# Side-chain swaps in a nanobody against a thioredoxin family protein

The surface covered by this nanobody is a stretch of β-strands and flanking loops on a thioredoxin family protein from a Gemmatimonadota bacterium. All structures and outcomes come from computer prediction, and none has been confirmed by experiment.

Target sequence: MKSCSVELVYFSGCPNAGLARDNIRAALLEVGRDDRWVEWDQEEAATPARYKPFSSPTVLVNGQDVQDVMGSPGTGMGRSCRAGDTPSVHQIVKAIRGNG

Starting nanobody: QVQLQESGGGLVQAGGSLTLSCAVSGLTSSNNPTGWFRQAPGKEREFVAAIISPNGITYYTDSVKGRFTISRDNAKNTVFLQMNSLKPEDTAVYYCAAEALGGVIMVGRESYYKYWGQGTQVTVSS

Numbering is sequential along each chain, with no antibody scheme applied. At the start, the binder's CDR3 loop lies along target residues R36 to W40, and its I105 forms backbone hydrogen bonds with W37 and E39. Binder R109 makes salt bridges to target D41 and E44, while Y59 in CDR2 rests on target E7, V38 and W40. Every swap is in the binder, and each variant is compared with the parent sequence, the best design up to that point.

(1) With G103Q and M106H in CDR3, the binder is predicted to bind more strongly than the parent sequence. G103 only grazes target R36, whereas Q103 hydrogen-bonds to R25 and the D35 backbone, pairs its backbone with W37 and lies against that residue. H106 settles on target E39, which methionine hardly reaches. Elsewhere, binder N31 gains a backbone hydrogen bond to target R36, and R109 loses its bridge to D41. Either swap could be responsible, and both are carried forward.

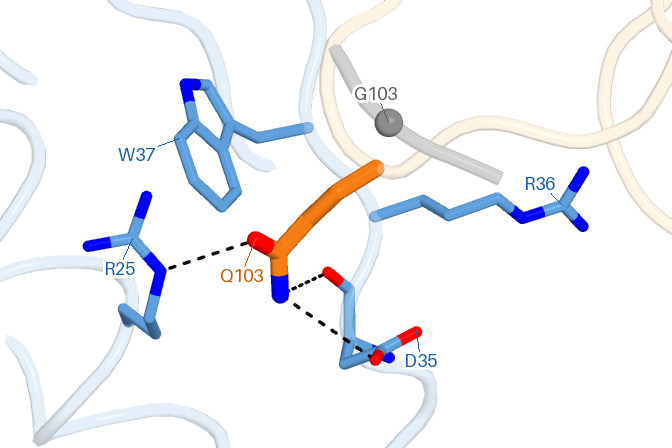
G103Q beside target R25, D35, R36 and W37, with the old side chain in gray, the new one in orange and target residues in blue. Here and below, any dashes link polar atoms that lie close in one sampled model; some don't hold up in repeat predictions, and the text doesn't count them.

(2) The variant with Y59L in CDR2 and V107I in CDR3 is, by the model's reckoning, a far weaker binder. Both original residues lie on target V38 and W40, and Y59 also meets E7. No reliable binding position emerges for the variant, so its contacts cannot be read and neither swap can be singled out.

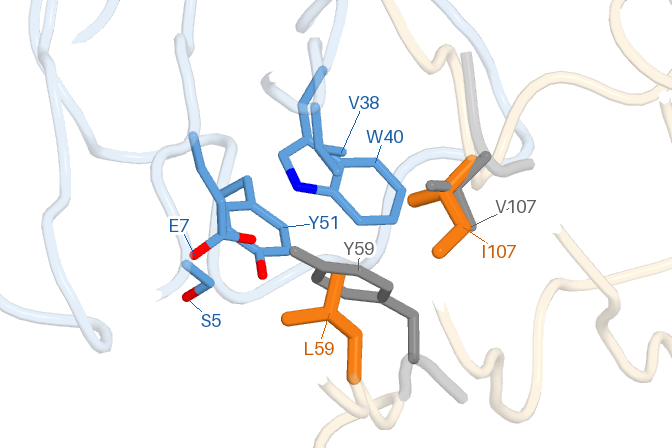
Y59L and V107I near target S5, E7, V38, W40 and Y51.

(3) Our model suggests that N31D in CDR1 with G108S in CDR3 enhances recognition of the target. Glycine 108 only brushes target W40 and A46, while serine sits against A46. D31 gives up the backbone hydrogen bond to target R36 and has no lasting contact. The added packing is a plausible cause, although the swaps are not separated. Both enter the parent sequence.

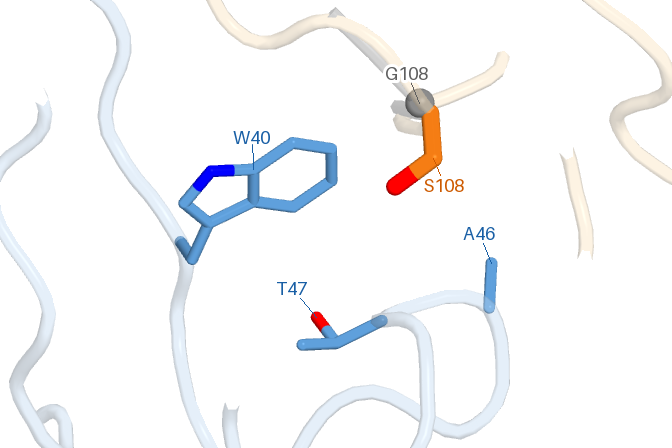
G108S near target W40, A46 and T47.

(4) Combining V107L with S108G gives a binder expected to bind far more weakly. Leucine covers target V38 and W40 as valine does, but the return to glycine loosens the contact with A46. That loss or a poor fit of the longer leucine may be responsible. New bonds from binder R109 to target Y10 and D41 do not compensate.

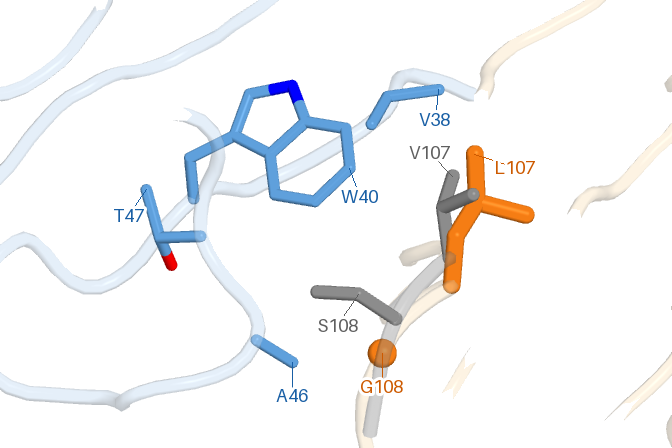
V107L and S108G near target V38, W40, A46 and T47.

(5) The variant with P54A in CDR2 and R109H in CDR3 is modelled as a much weaker binder. P54 scarcely meets target D34 and R36, and alanine makes no consistent contact. The shorter, mostly neutral H109 reduces the salt bridge with target E44 to a hydrogen bond, and binder S108 leaves A46. Lost charge pairing is a likely cost, though removing proline may also loosen CDR2.

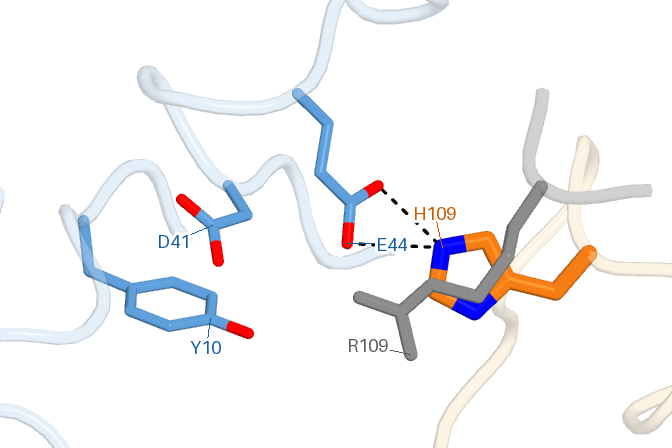
R109H near target Y10, D41 and E44.

(6) The model indicates that V107W greatly hinders recognition. Valine fits against target V38 and W40, whereas the tryptophan variant cannot be placed on the target with confidence. The large indole ring probably exceeds the room available.

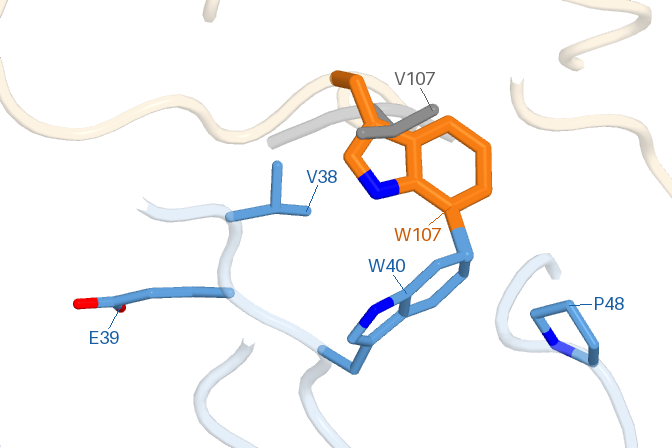
V107W near target V38, E39, W40 and P48.

(7) With L101D in CDR3, the binder is predicted to bind about as strongly as the parent sequence. Leucine leans on target R36, and aspartate forms no persistent contact despite its complementary charge. Binder I105 takes up packing on R36 and Q103 regains the D35 backbone, which may offset the loss. The parent sequence keeps L101.

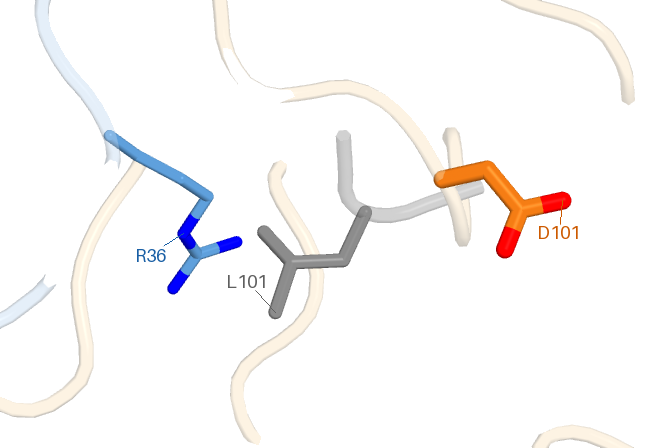
L101D beside target R36.

(8) The Q103T and S108P variant is computed to be a far weaker binder. Threonine retains the backbone pairing with target W37 but loses glutamine's hydrogen bonds to R25 and D35, presumably for lack of reach. P108 touches target W40 as well as A46, while binder H106 comes away from E39. Both the missing bonds and proline's constraint on the loop could contribute.

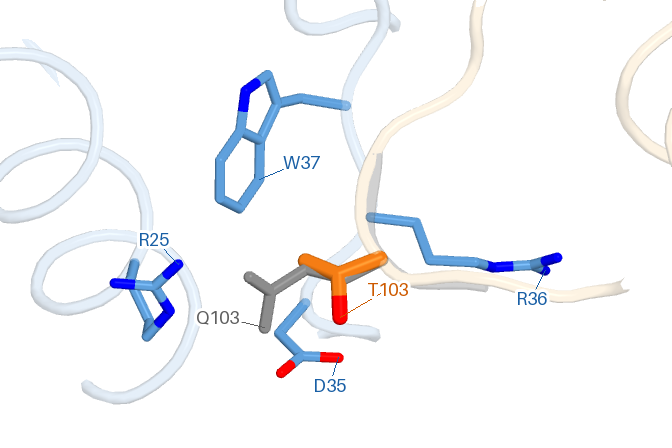
Q103T near target R25, D35, R36 and W37.

(9) Our model suggests that G102V with V104A, both in CDR3, hinders recognition. V102 makes a backbone hydrogen bond to target R36, which glycine only skims, and binder L101 loses its contact there. A104 still meets target W37 and E39. The contacts offer no clear cause, though alanine buries less surface and valine allows fewer backbone shapes than glycine.

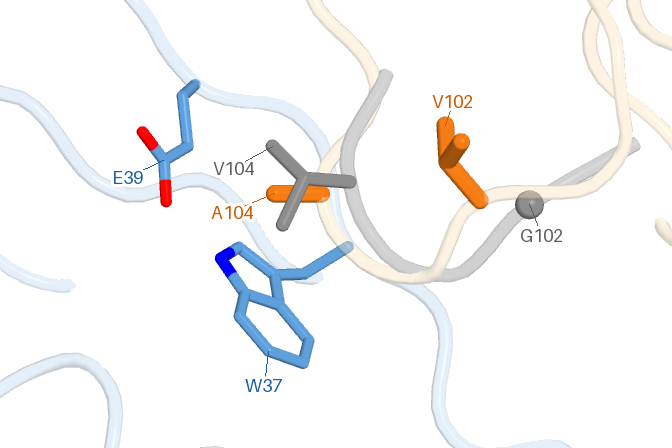
V104A and G102V, with target W37 and E39.

(10) With I105T, predicted binding is far weaker. The backbone hydrogen bonds to target W37 and E39 persist, but the smaller, polar threonine no longer covers V38. Binder K65 also comes close to the like-charged target R50. Backbone pairing thus appears insufficient without hydrophobic packing beside it.

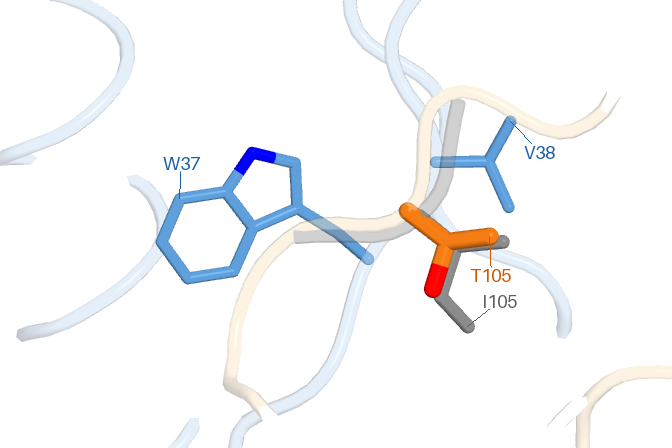
I105T beside target W37 and V38.

(11) By the model's reckoning, I57L with Y59R in CDR2 makes a much weaker binder. Leucine rests on target S5 just as isoleucine does. R59 gains a salt bridge to target E7 and a hydrogen bond to Y51 and stays on W40, but abandons V38. The new polar contacts may be a poor exchange for the aromatic ring.

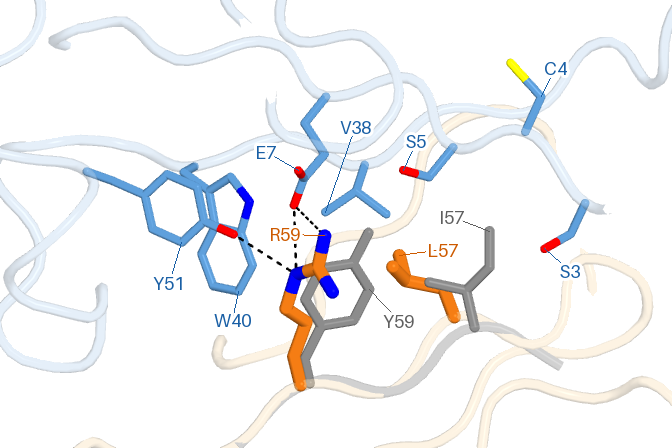
Y59R and I57L near target S3, C4, S5, E7, V38, W40 and Y51.

(12) The model indicates that S108N impairs recognition. Asparagine lies against target W40 instead of A46, and binder D31 approaches the similarly charged target D34. The larger amide seems to suit the space beside A46 less well than serine.

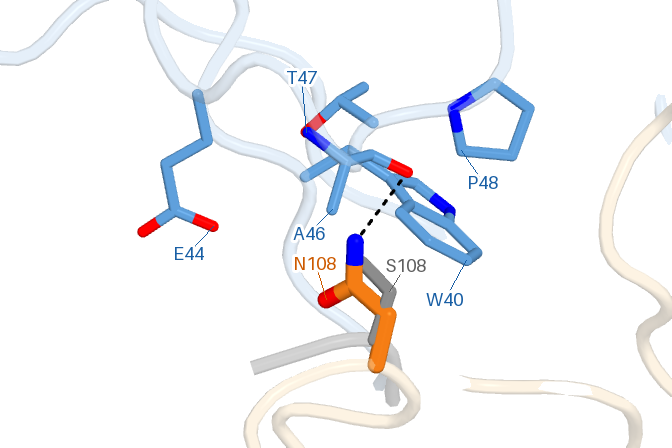
S108N near target W40, E44, A46, T47 and P48.

(13) With I105W, the binder is expected to bind more weakly. Tryptophan preserves the backbone pairing and V38 contact and also reaches target R36. However, binder L101 leaves R36, and Q103 loses its bond to R25 and its packing on W37. Keeping a hydrophobic group may explain why the predicted loss is smaller than with threonine, while the bulk appears to displace neighbors.

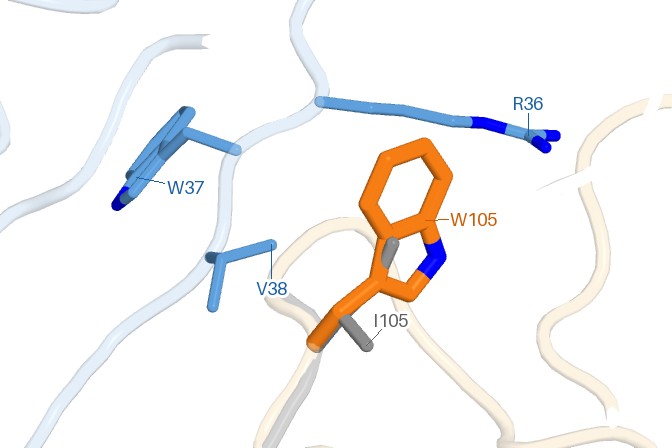
I105W beside target R36, W37 and V38.

(14) The V107L and S108F variant is modelled as a weaker binder. L107 again covers target V38 and W40, and phenylalanine extends the contact at 108 from A46 to W40 and E44. Binder L101 loses target R36. The broader contact does not explain the decline. Leucine is shared with variant 4, which makes it suspect, but its own effect is not isolated.

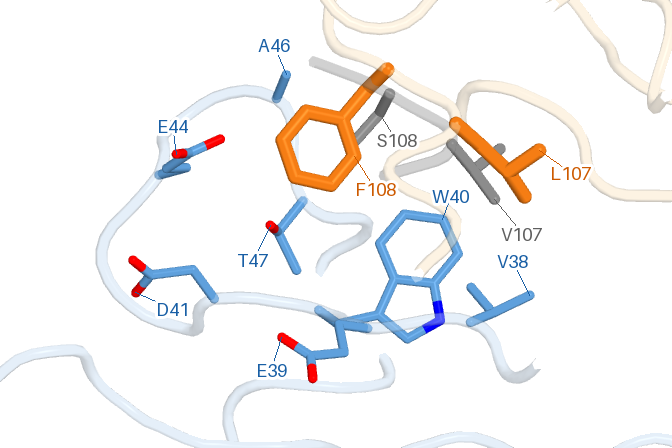
S108F and V107L near target V38, E39, W40, D41, E44, A46 and T47.

(15) Our model suggests that Y59R alone severely hinders recognition. Arginine again bridges to target E7 and touches W40 while leaving V38. This swap therefore suffices for a loss like that of variant 11. Tyrosine's flat ring probably suits this partly hydrophobic patch better than a flexible, charged chain.

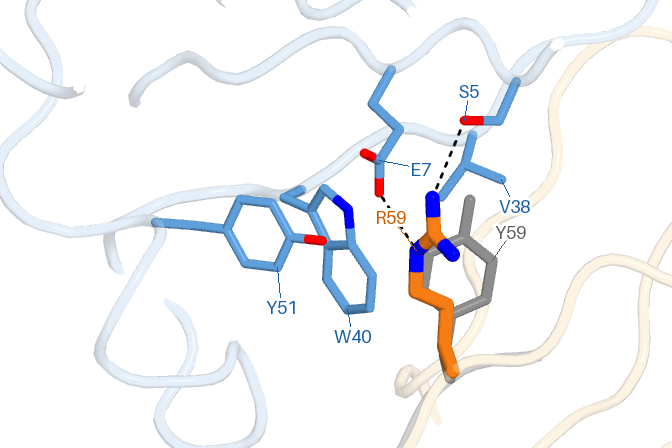
Y59R near target S5, E7, V38, W40 and Y51.

(16) With H106S, the binder is predicted to bind far more weakly. Histidine lies against target E39, which the short serine barely reaches, and binder L101 loses R36. R109 gains bonds to target Y10 and D41 without rescuing the variant. The ring's coverage of E39 appears to matter.

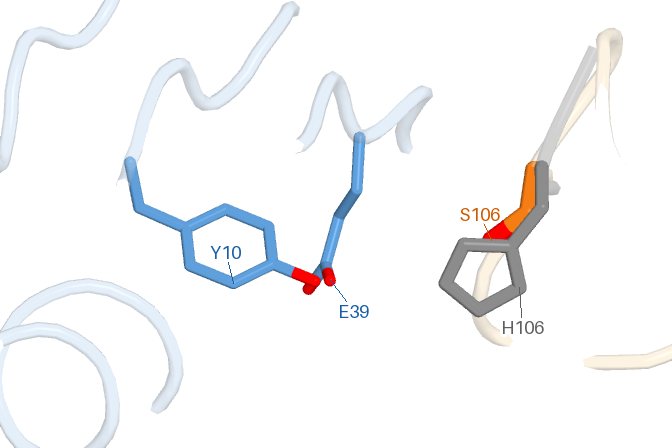
H106S near target Y10 and E39.

(17) The V107P variant is, by the model's reckoning, a stronger binder than the parent sequence. Proline meets the same target residues as valine, V38 and W40, so the contacts do not explain the gain. Its compact ring may fit where larger side chains do not, while holding CDR3 in its bound shape. The swap is kept.

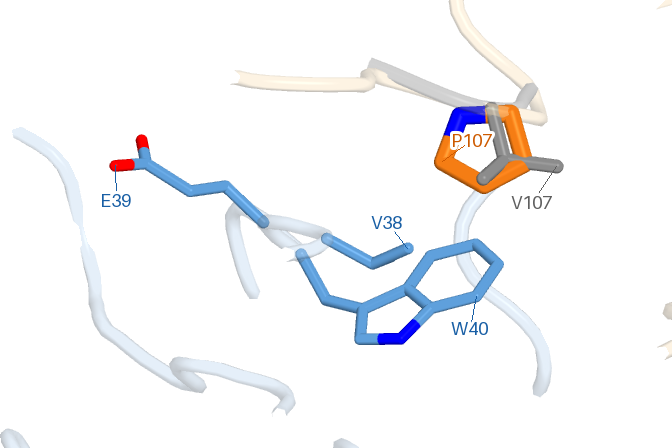
V107P near target V38, E39 and W40.

The best design overall is variant 17, which carries N31D, G103Q, M106H, V107P and G108S. Its interface is modelled with confidence, and its predicted binding is far stronger than that of the starting nanobody.

Final nanobody: QVQLQESGGGLVQAGGSLTLSCAVSGLTSSDNPTGWFRQAPGKEREFVAAIISPNGITYYTDSVKGRFTISRDNAKNTVFLQMNSLKPEDTAVYYCAAEALGQVIHPSRESYYKYWGQGTQVTVSS

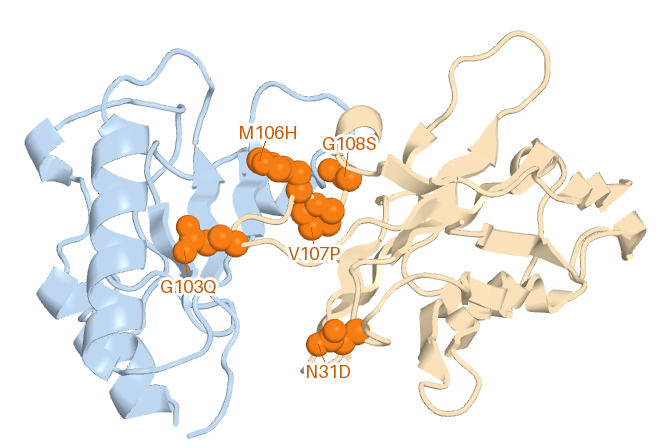
The final complex, with the target in pale blue, the binder in pale orange and side chains that differ from the start as orange spheres.

For this target, the predictions favor a CDR3 that pairs its backbone with target W37 and E39 and covers V38 and W40 with closely fitting side chains. At binder position 105 they favor a medium hydrophobic residue such as isoleucine, at 107 a compact proline, and at 59 a tyrosine that lies on target W40 and hydrogen-bonds to E7. Histidine at 106 covers target E39, and a small serine at 108 suits A46. Glutamine at 103, reaching target R25 and D35, and arginine at 109, paired with E44, also appear preferred, although both were changed only alongside other swaps. Position 101 tolerates aspartate.

The predictions disfavor extra bulk at 105 and 107, small polar residues at 105 and 106, and arginine in place of Y59. An added salt bridge is a poor guide here, since bridges to target E7 or D41 recur in variants predicted to bind more weakly.